Designing an antibody Fv against a viral TIR domain-containing protein

The target is a TIR domain-containing protein from a viral metagenome, possibly a single domain of it: MLWVNNNLLKYQKFRDIFRETFDGTFLDLSKVSPSQLANEVDSIINHHTNCCVFLGYLEPGWMLESSHQTRIRKLFRKFPVAITTHFIESLPFSWKNEIDTFYTDAPLNKNGKANSVNNGSSIQE

The starting Fv has heavy (H:) and light (L:) chains, each numbered sequentially, and residues without a prefix are the target's: VH: EVQLVESGGGLVQPGGSLRLSCAASGFTVSDYAMHWVRKAPGKGLEWVARIYADAGITRYADSVKGRFTISADTSKNTAYLQMNSLRAEDTAVYYCSREDYFSPYTLEYWGQGTLVTVSS VL: DIQMTQSPSSLSASVGDRVTITCRASQDIYNELAWYQEKPGKAPKLLIYSADRLESGVPSRFSGSRSGTDFTLTISSLQPEDFATYYCQQGSGRSITFGQGTKVEIK

Co-folded model of the target and the binder:
């Protein structure tokens, strides 16, 4: 399960709604350095059974590595995961059919449409 | 400059009610999670309640659930703690605090507190 | 609810000593842990957030660390102004909980 936010001005609102929605232990990785993030994700995948994971803003450069993409996909297939990104188009194409909830105040592309599942009706613009 | 000023503390009898106020300046109260934390005489810190008004989310400690209500009034830029059915163990200094926007449950700004005494 | 077990309840140390205070969470909270300093008659002051991040304006002699569910606050060289009570606080559960506090007394 993957939740995506594209509006940094709504960061705390997005985080709090995500945290309120899921009963598992809330794990906030938003302050983990890019150099440590892959290891922390692996640790959560291997050692947790009931959590929800807030990744915060993922740097586009970090997301370009296929090994990092594979790790994050493993994570959101096992647990609820929330991310913030400026553009949904910066996400791997294979993830776009796996997005369950989307939170935004603005269009993701020039056409004002997301190419993903639009489940964020309570906060969707 | 961020400032938090608590008021409304005082002496009240058991079973009584009191409303605490936390007047905020330097930010909009509904944009941040606001907390009440108390310190009873001779005891440690105890979290009481949290409100994030923009998201419509409230949380309470089990010790106050059903008796206390946290709220916010954006027009007055003030958070409130309505305390009903007060007990002697509710005697404490009550602090209002603002959570950091990017660090969840980090209580970065604190007021100086207001004393509530529940005594016959 | 997540319980925070803080130890010791009090300690005495000399100026210049390395002081270590520990907290153990009753379940895994990852890095959702803050440390506060409380002095008599003053509001608590945030020292450390996210387990190991130093708050702006806090002296660099303060540091935090995590090993599993065990968290440590360290004062590398105790100063006279560090006489205070210290609290850990978890933010991972639906309720926020504090440790019981550690009173640091200067010999």

Nothing here is measured by experiment; all structures and binding effects are computational predictions.

The first step combines H:Tyr52 to Glu, H:Tyr101 to Glu and L:Gly93 to Leu, and predicted affinity worsens. In the starting design, H:Tyr52 lies against Gln12, Lys13 and Asp16, H:Tyr101 against Tyr11 and Gln12, and the L:Gly93 backbone hydrogen-bonds to Arg19. The variant cannot be placed reliably on the target. Replacing two packed rings with charges is a plausible cause, but no mutation can be singled out. The starting design remains the reference, the best design so far, on which each step builds.

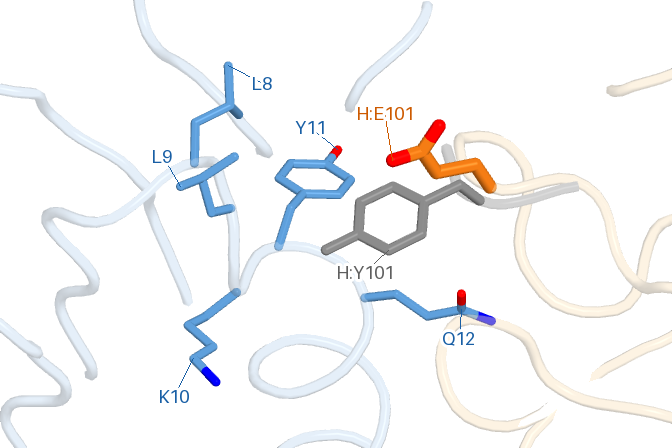
H:Tyr101 to Glu is laid onto the earlier pose beside Leu9, Tyr11 and Gln12, with the old side chain gray, the new one orange and the target's residues blue. These views use one predicted model apiece and draw its polar contacts as dashes; some don't hold up in repeat predictions, and the text doesn't count them.

H:Tyr52 to His, applied alone, yields a binder predicted to be tighter. This CDR-H2 histidine still packs against Gln12, Lys13 and Asp16, but hydrogen-bonds to Asp16 in place of the Lys13 backbone. H:Asp54 gains salt bridges to Lys10 and Lys13, and the H:Asp100 backbone bonds to Gln12, while some light-chain contacts fade. The smaller ring may let the heavy chain settle closer. This variant becomes the reference.

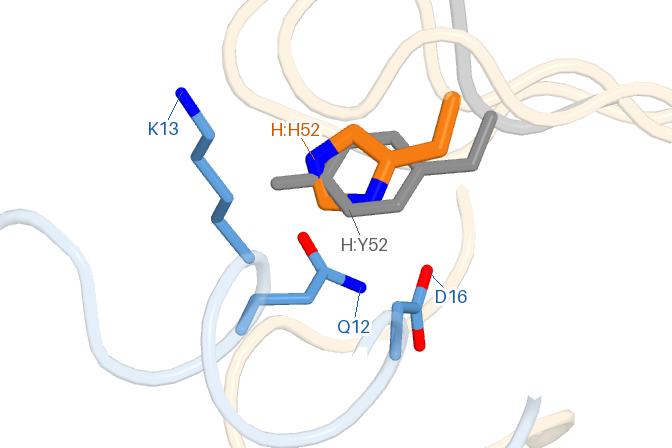
H:Tyr52 to His is shown with Gln12, Lys13 and Asp16.

If the binder takes on L:Tyr30 to His, its engagement is expected to be impaired. The CDR-L1 tyrosine spans Leu27, Asp28 and Leu29 and hydrogen-bonds to Glu40. Histidine keeps that bond and packs on Leu29 and Glu40, but leaves Leu27 and Asp28. Despite new contacts elsewhere, this partly hydrophobic patch seems to need the larger ring, and tyrosine stays.

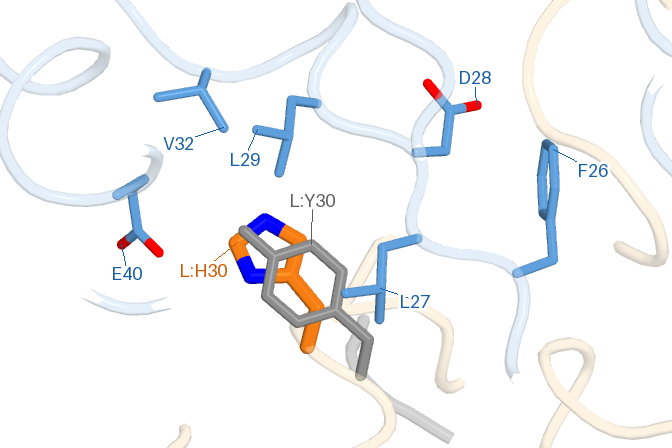
L:Tyr30 to His is shown with Leu27, Asp28, Leu29 and Glu40.

With H:Tyr105 to Met, predicted binding improves. Both side chains rest against Arg19 from CDR-H3, and the only new contact is L:Tyr30 packing on Glu40. Flexible methionine may fit the arginine's aliphatic stem better, although the contacts do not establish this. The mutation is carried forward.

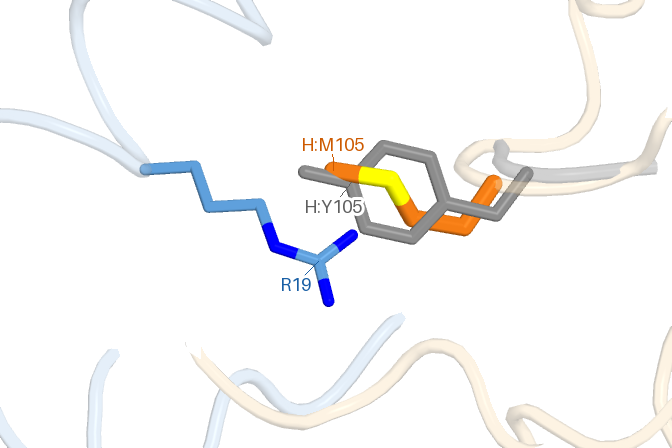
H:Tyr105 to Met is shown with Arg19.

Against the reference, H:Asp100 to Leu is predicted to lose on binding. The backbone hydrogen bond from this CDR-H3 position to Gln12 disappears, and H:Met105 comes away from Arg19. Since leucine has the same backbone atoms, the loss suggests that aspartate helps shape the loop. It is retained.

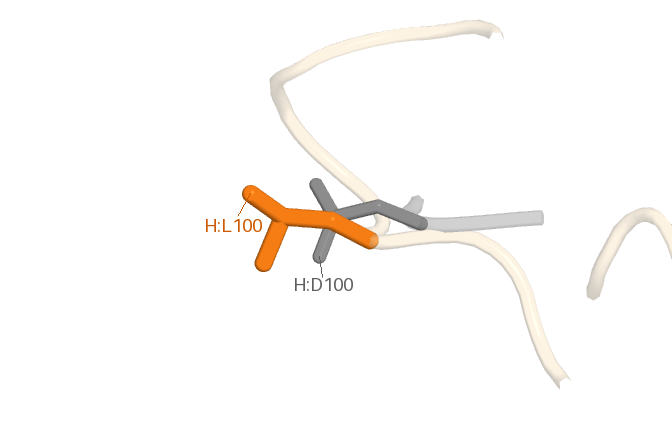
H:Asp100 to Leu is shown with no target residue near enough to draw.

The combination of H:Tyr101 to Phe, H:Pro104 to Ala and L:Arg53 to Asn is predicted to enhance affinity. H:Phe101 keeps the packing on Tyr11 and Gln12 and the backbone bond to Arg15, but gives up bonds to the Leu9 and Tyr11 backbones. H:Ala104 contacts Arg15 but no longer Asp28, and L:Asn53 in CDR-L2 loses the bond to the Lys31 backbone. These losses do not explain the gain, and no single mutation can be credited. All three enter the reference.

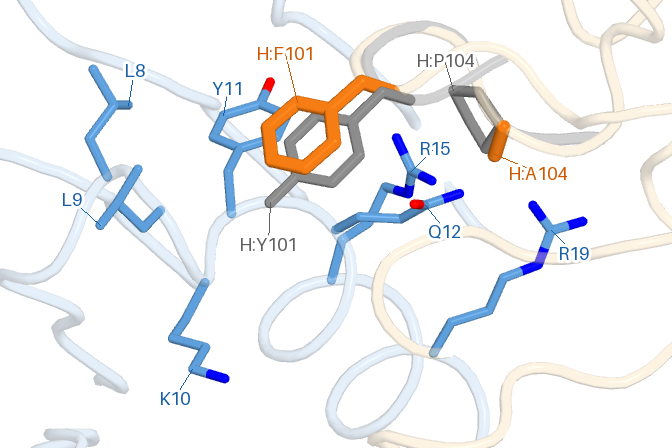
H:Tyr101 to Phe and H:Pro104 to Ala are shown with Leu9, Tyr11, Gln12 and Arg15.

The next step introduces H:Asp31 to Tyr, and computed affinity falls. Either residue at this CDR-H1 position only grazes Gln12. H:Phe101 and H:Phe102 even gain packing on Leu9 and Leu8, respectively, so the contacts leave the decline unexplained. Aspartate stays.

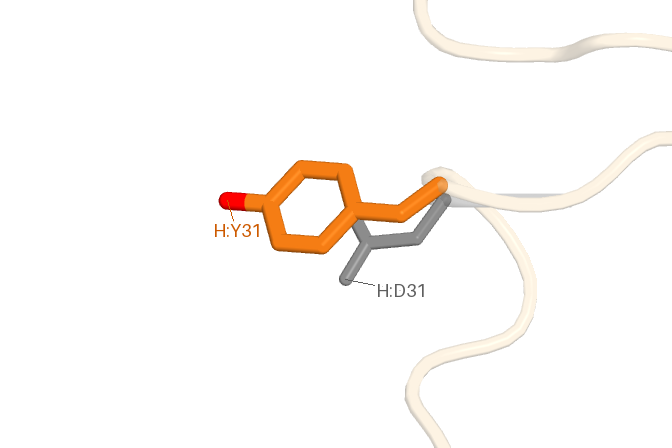
H:Asp31 to Tyr is shown with no target residue within drawing range.

L:Asp28 to Glu yields a binder predicted to be about equivalent to the reference. Both acids sit at the CDR-L1 edge of the interface, scarcely reaching Thr25 and His48. The extra methylene finds no firm partner, and the mutation is not adopted.

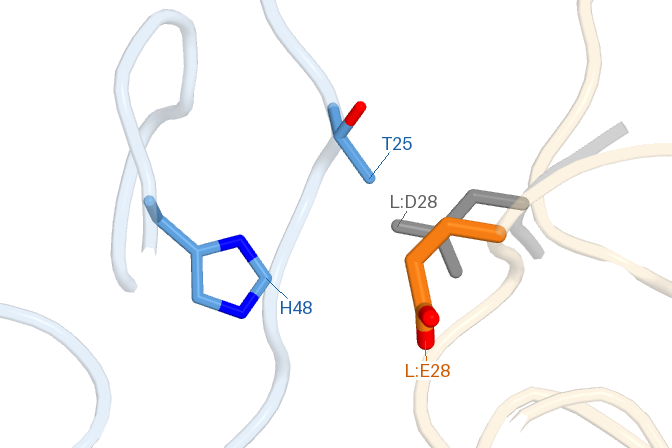
L:Asp28 to Glu is shown with Thr25 and His48.

If the binder takes on L:Glu32 to Gln, its modelled engagement is roughly preserved. The CDR-L1 glutamate forms a salt bridge with Arg19 and packs on Phe26, whereas glutamine trades both for packing on Asp28. The salt bridge thus appears dispensable, perhaps offset by new bonds from CDR-L3 to Arg19 and Glu20. The reference is unchanged.

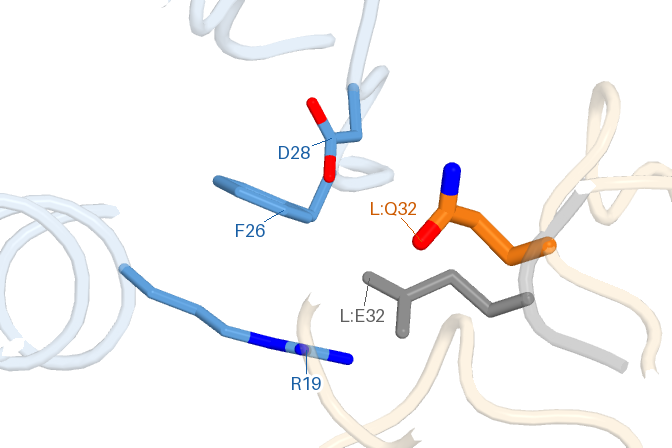
L:Glu32 to Gln is shown with Arg19, Phe26 and Asp28.

With L:Glu32 to Leu, predicted binding improves. Leucine also forgoes the salt bridge but keeps the packing on Phe26, and the H:Ala33 backbone gains a bond to Gln12. Because glutamine removes the charge without benefit, the gain probably comes from setting a hydrophobic side chain against the aromatic ring. Leucine joins the reference.

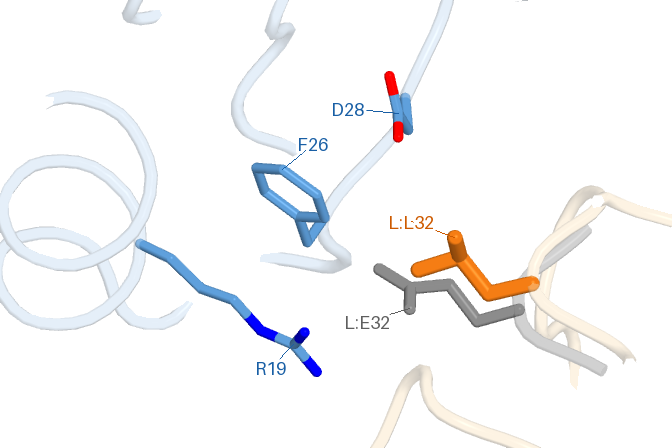
L:Glu32 to Leu is shown with Arg19, Phe26 and Asp28.

Against this reference, H:Glu99 to Leu is predicted to lose heavily. The CDR-H3 glutamate hydrogen-bonds to Gln12 and forms a salt bridge with Arg15, though it lies near the like charge of Asp16. Leucine can make neither bond, and no dependable pose emerges. This acid appears to be an anchor well worth the nearby repulsion, and it is kept.

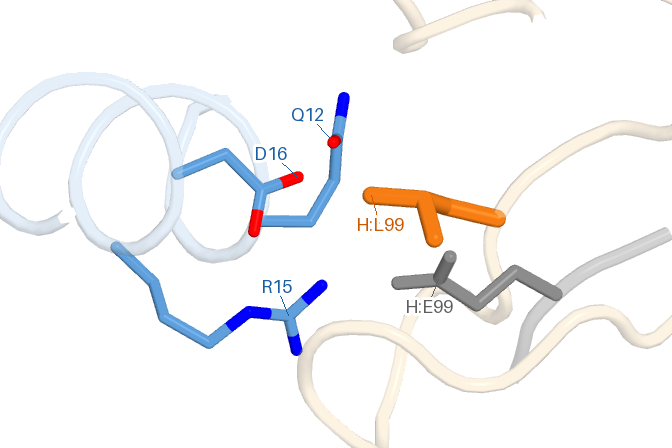
H:Glu99 to Leu is shown with Gln12, Arg15 and Asp16.

Together, H:Ala33 to Ser, H:His52 to Ala and H:Ser103 to Asn are predicted to reduce affinity sharply. H:Ser33 bonds to Asp16 in place of Gln12, H:Ala52 abandons nearly all the histidine's contacts, and H:Asn103 remains peripheral. H:Glu99 and H:Asp100 also lose their bonds to Gln12. Removing the ring is a likely contributor, though this step does not isolate it. None of the three is kept.

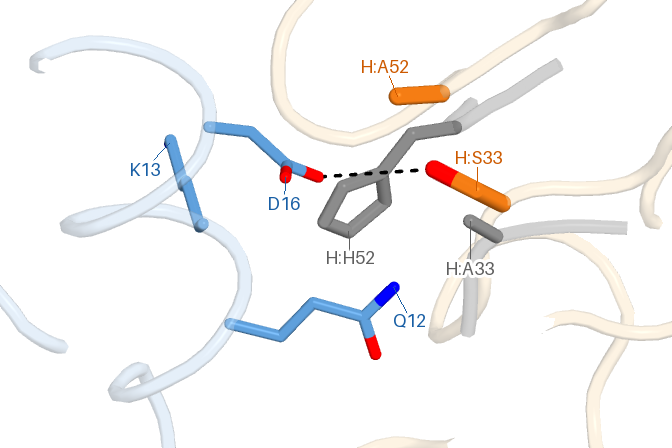
H:His52 to Ala and H:Ala33 to Ser are shown with Gln12, Lys13 and Asp16.

The following step makes H:Ser103 to Ala, and predicted affinity is about maintained. Both residues merely brush Arg15 and Lys31 from CDR-H3, so the hydroxyl seems to contribute little. The reference keeps serine.

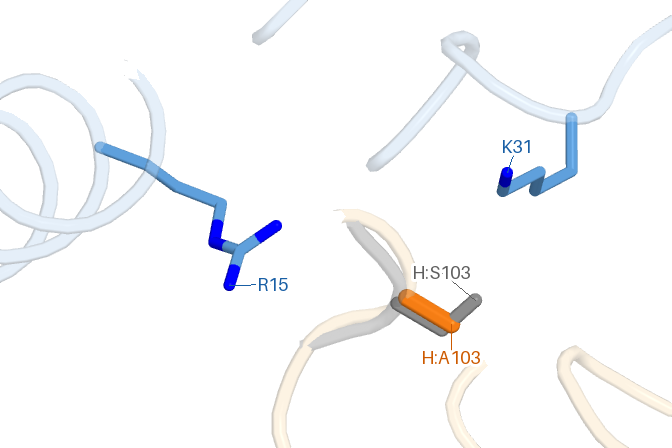
H:Ser103 to Ala is shown with Arg15 and Lys31.

H:Ala53 to Thr yields a binder expected to roughly match the reference. Neither residue holds a steady contact with the target from this CDR-H2 position. Neighboring H:Asp54 loses a backbone bond to Lys13 at no evident cost, and alanine stays.

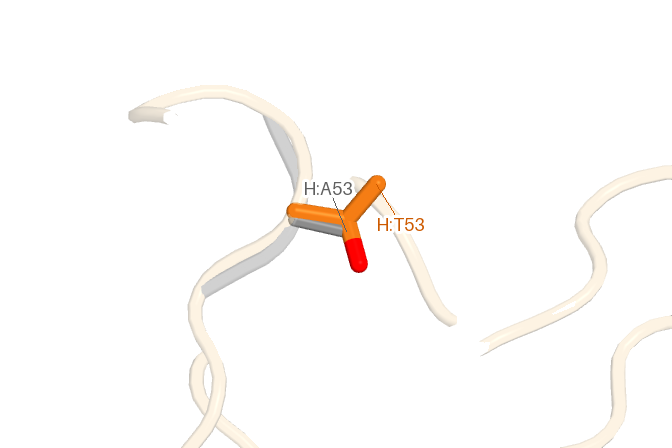
H:Ala53 to Thr is shown with no target residue close enough to appear.

If the binder takes on L:Tyr49 to Ala, its engagement is predicted to be impaired. This framework tyrosine packs against Lys31, which alanine cannot reach. An aromatic face suits the long lysine side chain, so losing that contact probably explains the drop. Tyrosine is retained.

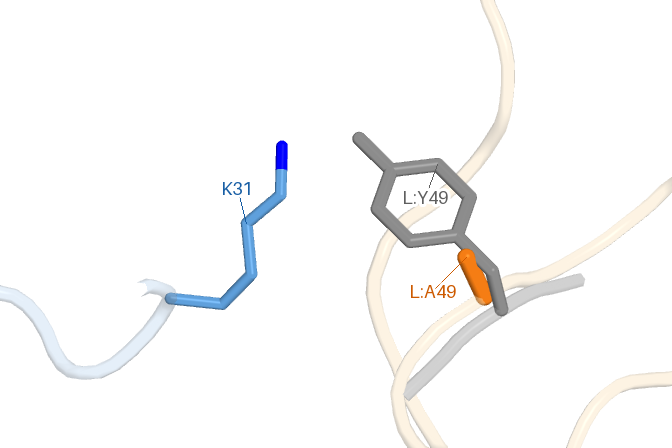
L:Tyr49 to Ala is shown with Lys31.

With H:Asp100 to Leu, H:Ser103 to Ala and L:Ser92 to Ala, predicted binding suffers greatly. H:Ala103 stays marginal, and L:Ala92 in CDR-L3 keeps its backbone bond to Arg19. However, H:Leu100, H:Ala33 and H:Glu99 all lose bonds to Gln12, and the H:Phe102 backbone loses its bond to Arg15. The leucine is a suspect, being unfavorable alone on an earlier reference, but the larger loss here may depend on the combination. The reference stands.

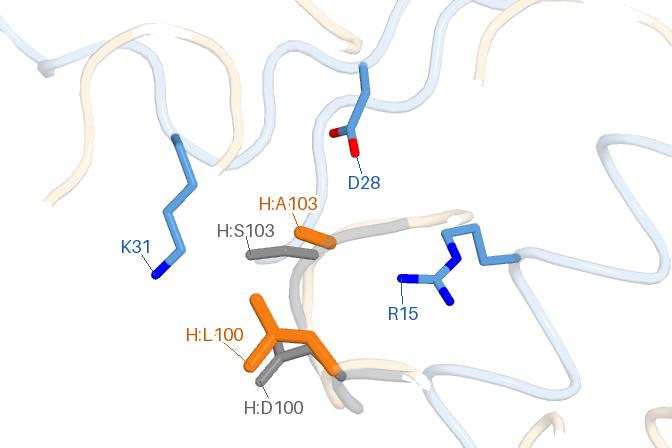
H:Asp100 to Leu and H:Ser103 to Ala are shown with Arg15, Asp28 and Lys31.

The best design overall carries H:Tyr52 to His, H:Tyr101 to Phe, H:Pro104 to Ala, H:Tyr105 to Met, L:Glu32 to Leu and L:Arg53 to Asn. Its interface is modelled with confidence, and it is predicted to bind far better than the start.

Its sequence is: VH: EVQLVESGGGLVQPGGSLRLSCAASGFTVSDYAMHWVRKAPGKGLEWVARIHADAGITRYADSVKGRFTISADTSKNTAYLQMNSLRAEDTAVYYCSREDFFSAMTLEYWGQGTLVTVSS VL: DIQMTQSPSSLSASVGDRVTITCRASQDIYNLLAWYQEKPGKAPKLLIYSADNLESGVPSRFSGSRSGTDFTLTISSLQPEDFATYYCQQGSGRSITFGQGTKVEIK

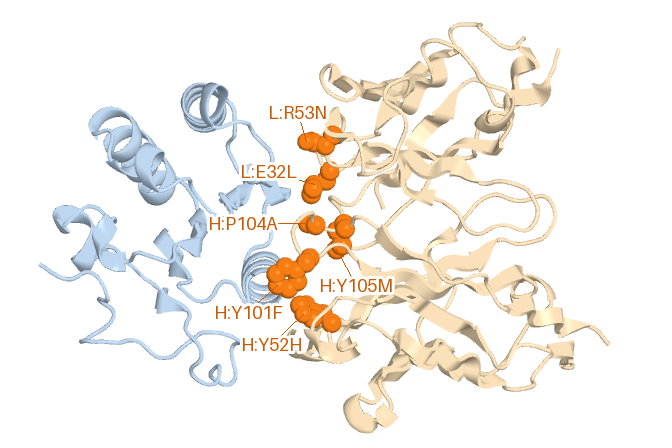
The whole final complex shows the target in pale blue and the binder in pale orange, with side chains that differ from the start as orange spheres.

The predictions favor a binder that grips the target helix from Tyr11 to Glu20 with matched polar groups. This means an acid at H:99 for Gln12 and Arg15, a compact hydrogen-bonding ring at H:52 for Asp16, and aspartate at H:100, apparently to support the loop. In the final model, H:Asp54 also pairs with Lys10 and Lys13, H:Arg50 with Asp16, and H:Arg59 and L:Arg94 with Glu20, though none of these is tested by mutation.

Around this polar core, the predictions favor packing: aromatic rings at H:101 and H:102 against Tyr11, methionine at H:105 against Arg19, leucine at L:32 against Phe26, tyrosine at L:30 across Leu27 and Leu29, and tyrosine at L:49 against Lys31. They disfavor leucine at H:99 or H:100, smaller residues at L:30 or L:49, tyrosine at H:31, and combinations that disrupt the bonds to Gln12. Conservative changes at the peripheral positions H:53, H:103 and L:28 make little predicted difference.